User: The target is a bacterial 2-oxo-4-hydroxy-4-carboxy-5-ureidoimidazoline decarboxylase: MRLEDLNALDEESAARQFLRCCGSSRWTRLMAAARPFASAEAMALVADAKWSALDREDWLEAFAAHPKIGVSGSHRPGGSRGPAGSDWSRGKDAERWSDQEQAGVADAAEATRRRLAEANREYQARFGYIFIVCATGRTAGEMLDILERRLKNDEAGEIQLAAEEQRRITRLRLAKLLEADQDTTT

The starting design is a 65-residue minibinder: NSPSDAGLSPEQRKRKRKLKEALTKILVAKYKEVTKAFEEGKITWKERKELVMALADAAQAVPRA

Predicted structure:
């Protein structure tokens, strides 16, 4: 959508658009209230600031809205991806963007996918939330290497790294949100 | 409009809006520099967070009463 159209939405409609970018309800309301934005870059600055100011529980809410690494891409026998279960979910677009962002995992060798699934379970058992990584531009092997290094972090350091990865995902999705209405031609 | 726009003439509101736009542009440029410095390893994640929060606060406060 165009930035001017996003700025002109009513507050609830704007929050629903921001929910496609980040699963924190508080963040989506803060973003809707911070409008109008003068540019995409000004919006990115405010988005980073509002995200950084959230508390742990707001971060955990956003992390829980993601699918686990290694389960996206619809390759599981007899399984379909569960729909996003929230009234604010723009499930099809958020799931489509998540699948695009994780395309490298879908093509990975079977052994690497199995190790990713195991390491994701270890991660969640240790930290209490799923492994968050911005997958764009990374191979499955690179993501596994990152995951194995991050498993060694302390809890206080790890949630800050997870929040930084969410920040990167949110930035990519904000760019996609502003581009979505330009797909009609060219 | 902010509460500080109350009692301003149309010309004063236009000048205030143009100043806010110019200052926001400067703050966005600094935000890009801070992000680049973080990506290059020149500042920590915590330092970047503090700078980005300060830049956004400044962008939203200008021109606040």
């Amino acid at each position: 959508m165009r930035l001017e159209d996003l700025n002109a939405l009513d507050e609830e409609s704007a929050a629903r658009q921001f929910l496609r970018c980040c699963g924190s309800s508080r963040w989506t309301r803060l973003m809707a209230a911070a409008r109008p934005f003068a540019s995409a870059e000004a919006m990115a600055l405010v988005a980073d600031a509002k995200w950084s100011a959230l508390d742990r529980e707001d971060w955990l809410e956003a992390f829980a809205a993601h699918p686990k690494i290694g389960v996206s891409g619809s390759h599981r026998p007899g399984g379909s991806r569960g729909p996003a279960g929230s009234d604010w979910s723009r499930g099809k677009d958020a799931e489509r963007w998540s699948d695009q962002e994780q395309a490298g995992v879908a093509d990975a060798a079977e052994a690497t996918r199995r190790r990713l699934a195991e390491a994701n379970r270890e991660y969640q058992a240790r930290f209490g939330y799923i492994f968050i990584v911005c997958a764009t531009g990374r191979t499955a092997g690179e993501m596994l290497d990152i995951l194995e290094r991050r498993l060694k972090n302390d809890e206080a350091g790890e949630i800050q790294l997870a929040a930084e990865e969410q920040r990167r995902i949110t930035r990519l999705r904000l760019a996609k949100l502003l581009e979505a209405d330009q797909d009609t031609t060219t | 409009n902010s509460p500080s726009d109350a009692g301003l003439s149309p010309e004063q509101r236009k000048r205030k809006r143009k100043l806010k736009e110019a200052l926001t542009k400067i703050l966005v440029a600094k935000y890009k520099e801070v992000t680049k410095a973080f990506e290059e390893g020149k500042i920590t994640w915590k330092e970047r967070k503090e700078l980005v929060m300060a830049l956004a606060d400044a962008a939203q406060a200008v021109p606040r009463a």

Where does it sit?

Expert: Two binder helices lie against a mostly helical site. It spans the target's E41 to A53, with Q160, E164 and R167 alongside and a loop from R35 to S39 at the edge. Every structure here, and every gain, loss or tie, is computed rather than measured.

User: The first trial puts Y to A at position 31 together with R to A at position 48. Binder Y31 rests on target L45 and D48 and hydrogen-bonds to D48 and R171, while binder R48 forms a salt bridge with D48. What happens?

Expert: The variant is predicted to bind much worse, with no reliable placement on the target. Stripping both partners from target D48 is a likely cause, though their shares cannot be separated.

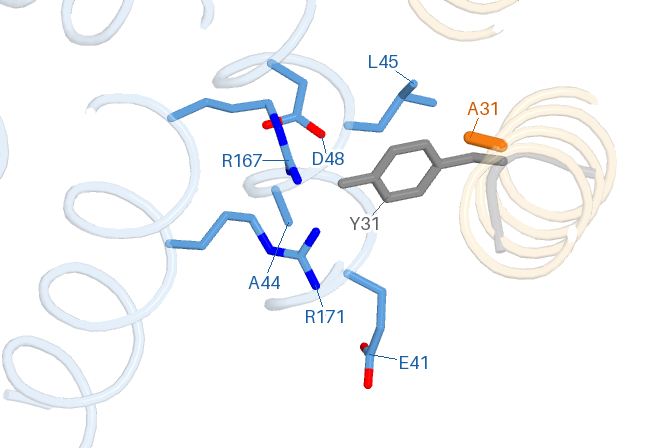
Y to A at position 31, overlaid on the earlier pose near target L45, D48 and R171, with the old side chain gray, the new orange and target residues blue. Dashes in these pictures mark polar contacts in a single prediction; the description keeps to bonds found in a majority of the models.

User: What about Y to K at position 31, the same tyrosine, on its own?

Expert: It is predicted to bind worse, and its position is uncertain. Lysine could pair with target D48, but probably cannot replace a broad ring against L45.

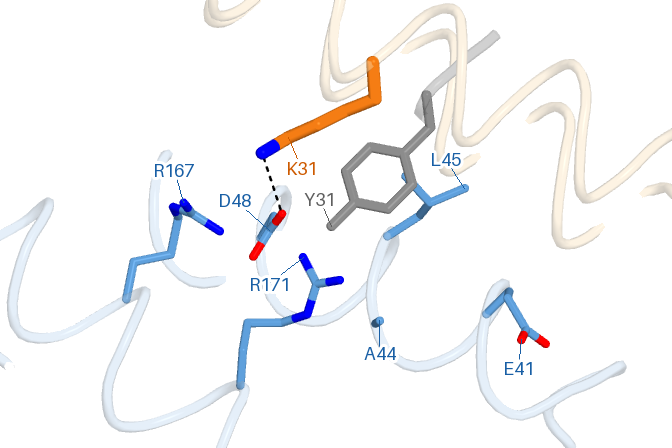
Y to K at position 31, near target L45, D48 and R171.

User: Binder A56, in the second helix, lies against target L45. How does A to E at position 56 fare?

Expert: Predicted binding is far worse, and no dependable pose emerges. Glutamate likely forces bulk and charge into a tight, nonpolar spot.

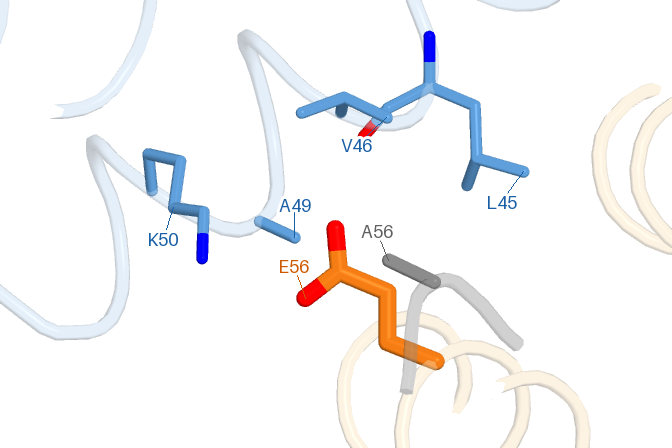
A to E at position 56, overlaid on the earlier pose beside target L45, V46 and A49.

User: Next come Y to F at position 31 and V to R at position 52. The tyrosine holds target L45, D48 and R171, and the valine touches D48 and A49.

Expert: This pair is predicted to bind much worse, without a trustworthy pose. The lost hydroxyl, crowding by arginine, or both could be responsible.

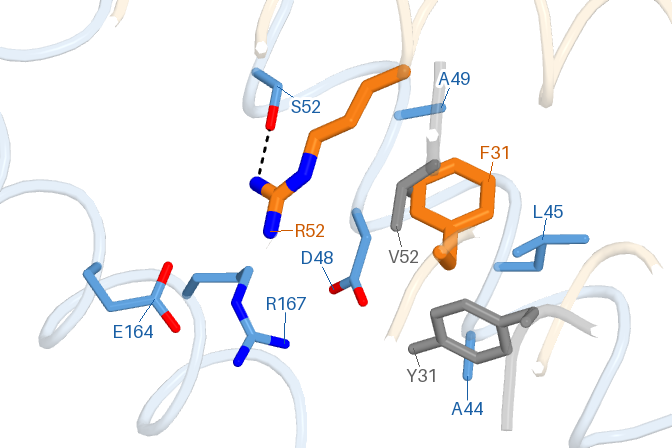
Y to F at position 31 and V to R at position 52, near target L45, D48 and A49.

User: And Y to T at position 31 with L to R at position 55? Binder L55 only grazes target L45, beside the tyrosine's contact.

Expert: The design is predicted to bind worse and cannot be placed with confidence. Threonine is probably too short to reach the tyrosine's partners, and arginine adds charge near a nonpolar residue. Either may matter.

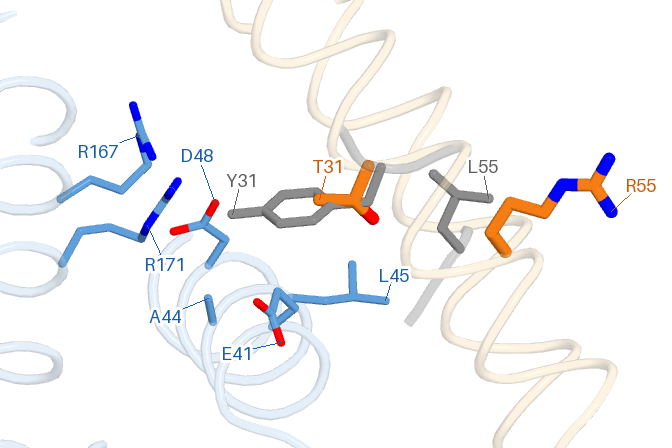
Y to T at position 31 and L to R at position 55, overlaid on the earlier pose near target L45 and D48.

User: Binder T35, a turn beyond Y31, has no consistent target contact. What does T to L at position 35 do?

Expert: It is predicted to bind far better and becomes the baseline. Leucine only brushes target D48, R167 and R171, too little to explain the gain. It may also steady the first helix, since leucine favors helices more than threonine does.

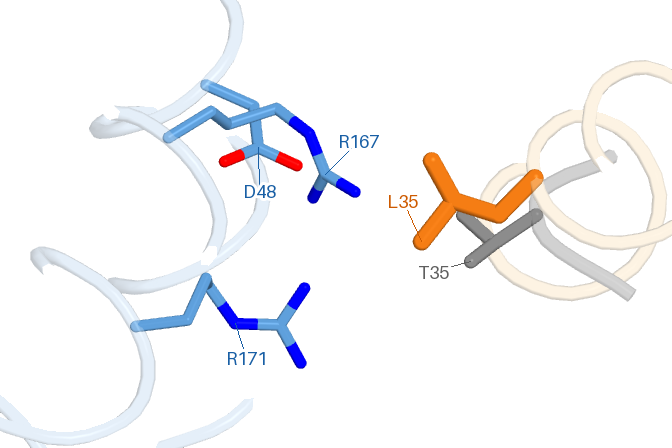
T to L at position 35, near target D48, R167 and R171.

User: In this baseline, binder Y31 touches target A44, L45 and D48 and hydrogen-bonds to D48 and R171. What about Y to F at position 31 alone?

Expert: The prediction is much worse binding, with no reliable pose. Only the hydroxyl is removed, so its hydrogen bonding appears central to anchoring the binder.

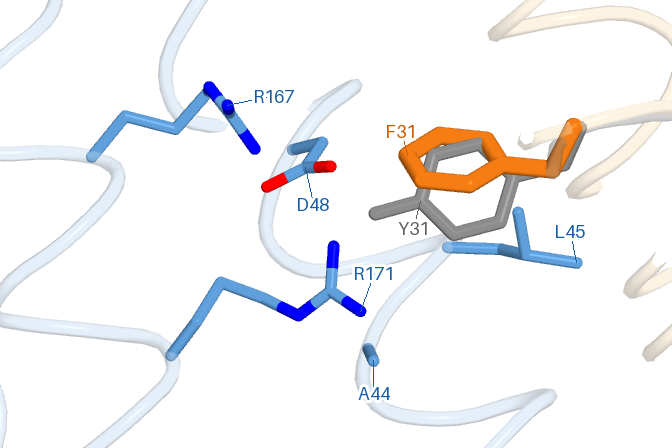
Y to F at position 31, near target L45, D48 and R171.

User: How about A to V at position 56, where the alanine meets target L45?

Expert: That is predicted to bind far worse. Valine meets target A49 instead, and binder W45, V52 and L55 lose their respective contacts with target W59, D48 and L45. Even this modest extra bulk seems to displace the helix.

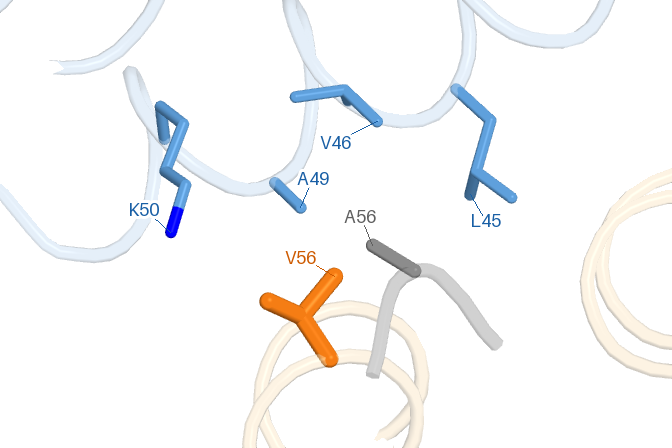
A to V at position 56, beside target L45, V46 and A49.

User: Binder L35 lightly touches target D48, R167 and R171. What follows from L to Y at position 35?

Expert: The variant is predicted to bind much worse. Tyrosine does settle against target R167, so an added contact is no guarantee of improvement. Its rigid ring may fit this charged cluster less well than leucine.

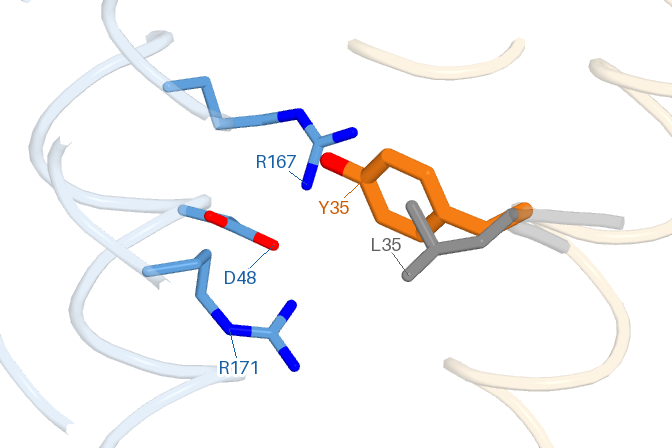
L to Y at position 35, near target D48, R167 and R171.

User: Now take F to Y at position 38 with M to I at position 53. The phenylalanine rests on target E164, and the methionine on A49 and A53.

Expert: Together they are predicted to bind far better, and both enter the baseline. Each keeps its partners. Binder R48 switches its salt bridge from target E164 to D48 and hydrogen-bonds to S52, while binder A56 gains target V46. The helix may seat more snugly, but neither substitution can be credited alone.

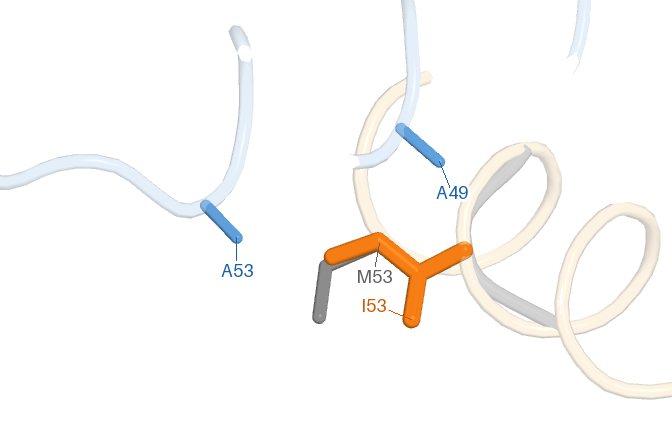
M to I at position 53, beside target A49 and A53.

User: Binder E21 makes no lasting contact with the target. What about E to R at position 21?

Expert: It is predicted to bind about the same, so the baseline stays. Arginine finds no steady partner either, which probably explains why reversing the charge matters little.

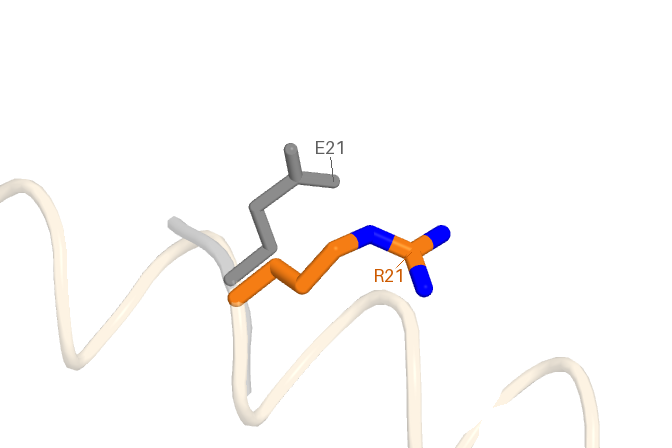
E to R at position 21, with no target residue close enough to draw.

User: What of E to Y at position 39 with A to L at position 56? The glutamate skims target R168, and the alanine touches L45 and V46.

Expert: Predicted binding is far worse, with no credible placement. Crowding by leucine would fit the other results at position 56, although the tyrosine may contribute.

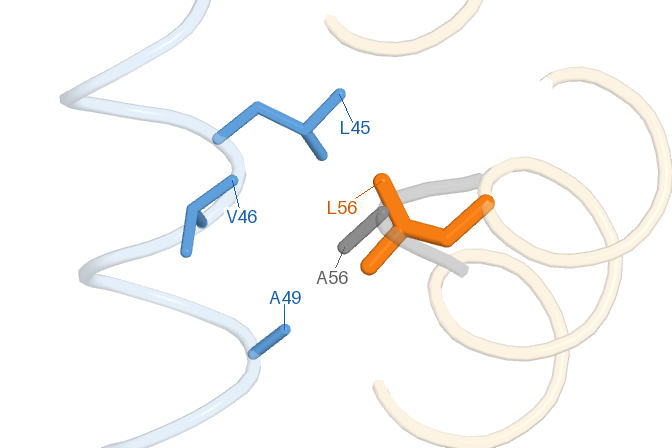
A to L at position 56, overlaid on the earlier pose beside target L45, V46 and A49.

User: Binder P63, near the end of the second helix, has no stable target contact. How does P to A at position 63 do?

Expert: It is predicted to bind better and joins the baseline. Alanine just reaches target P36 and A38. Binder T24 gains target A38, and binder Y38 hydrogen-bonds to E164. Binder W45 trades target W59 for S52, while binder R48 loses its bond to S52 and binder I53 leaves target A53. Removing proline may let the helix end more regularly beside the loop.

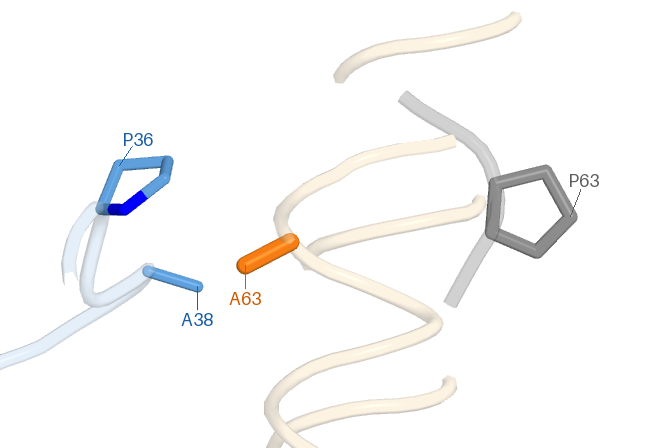
P to A at position 63, with the old binder overlaid on the new pose near target P36 and A38.

User: Binder K32 forms a salt bridge with target E41. And K to R at position 32?

Expert: Predicted binding is essentially unchanged, and lysine stays. Arginine makes only slight contact with target E41, suggesting that this bridge contributes little.

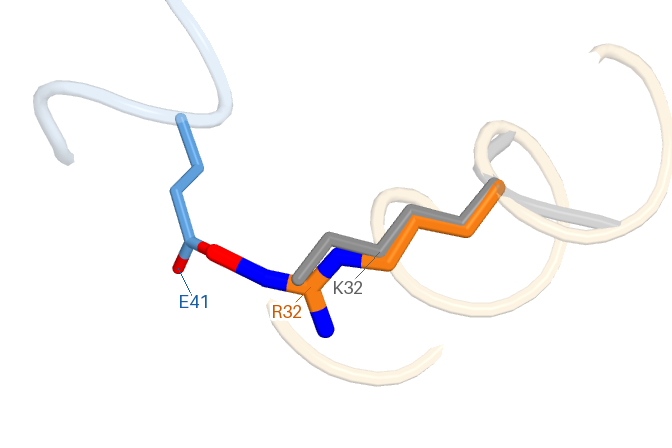
K to R at position 32, near target E41.

User: Consider K to Y at position 49 with V to E at position 52. The lysine touches target S52, and the valine D48 and A49.

Expert: The pair is predicted to bind about as well as the baseline and is not kept. Tyrosine covers target S52 and A53. Glutamate keeps the valine's contacts and hydrogen-bonds to S52, but sits near the like-charged D48. Binder R48 regains its bridge to target E164, while binder Y38 loses E164 and binder W45 loses Q160. Gains and losses may cancel.

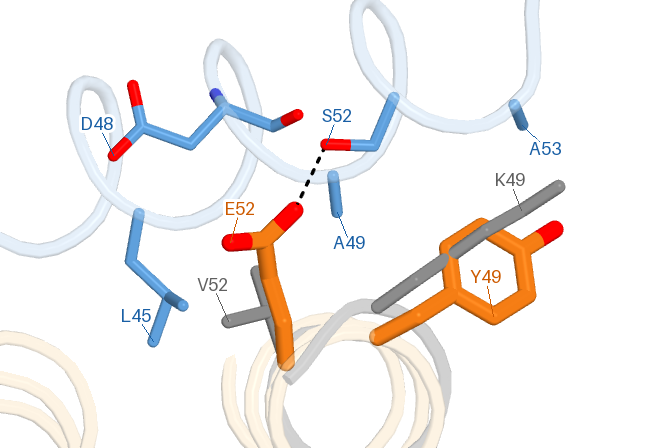
K to Y at position 49 and V to E at position 52, near target D48, A49, S52 and A53.

User: Which design is best overall?

Expert: The one carrying T to L at position 35, F to Y at position 38, M to I at position 53 and P to A at position 63. It is predicted to bind far better than the start, with a confidently modelled interface.

Its sequence is: NSPSDAGLSPEQRKRKRKLKEALTKILVAKYKEVLKAYEEGKITWKERKELVIALADAAQAVARA

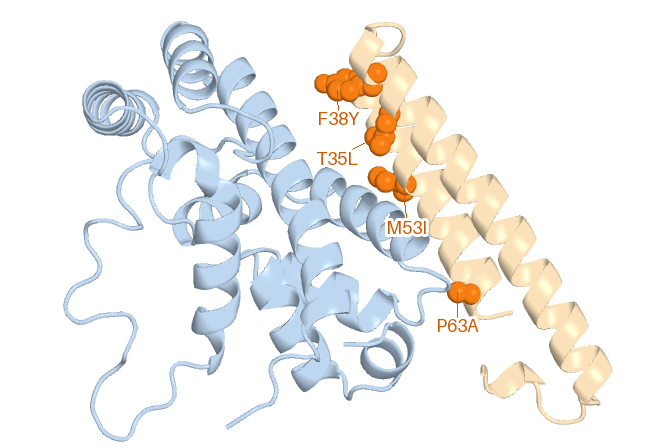
The final complex, with the target pale blue, the binder pale orange and the changed side chains as orange spheres.

User: What does this target want from a binder?

Expert: The predictions favor an interface built around target L45 and D48. Binder position 31 wants tyrosine, with its ring on L45 and its hydroxyl bonded to D48. Position 56 wants a small alanine against target L45 and V46. Binder R48 also pairs with target D48, and binder V28, W45, V52 and L55 supply surrounding packing, though none is tested alone.

They also favor leucine at binder position 35, alanine over proline at 63, and tyrosine at 38 together with isoleucine at 53. Positions 21 and 32 tolerate arginine without benefit. The changes to avoid, by these predictions, are losing the hydroxyl at 31, enlarging 56 and placing tyrosine at 35.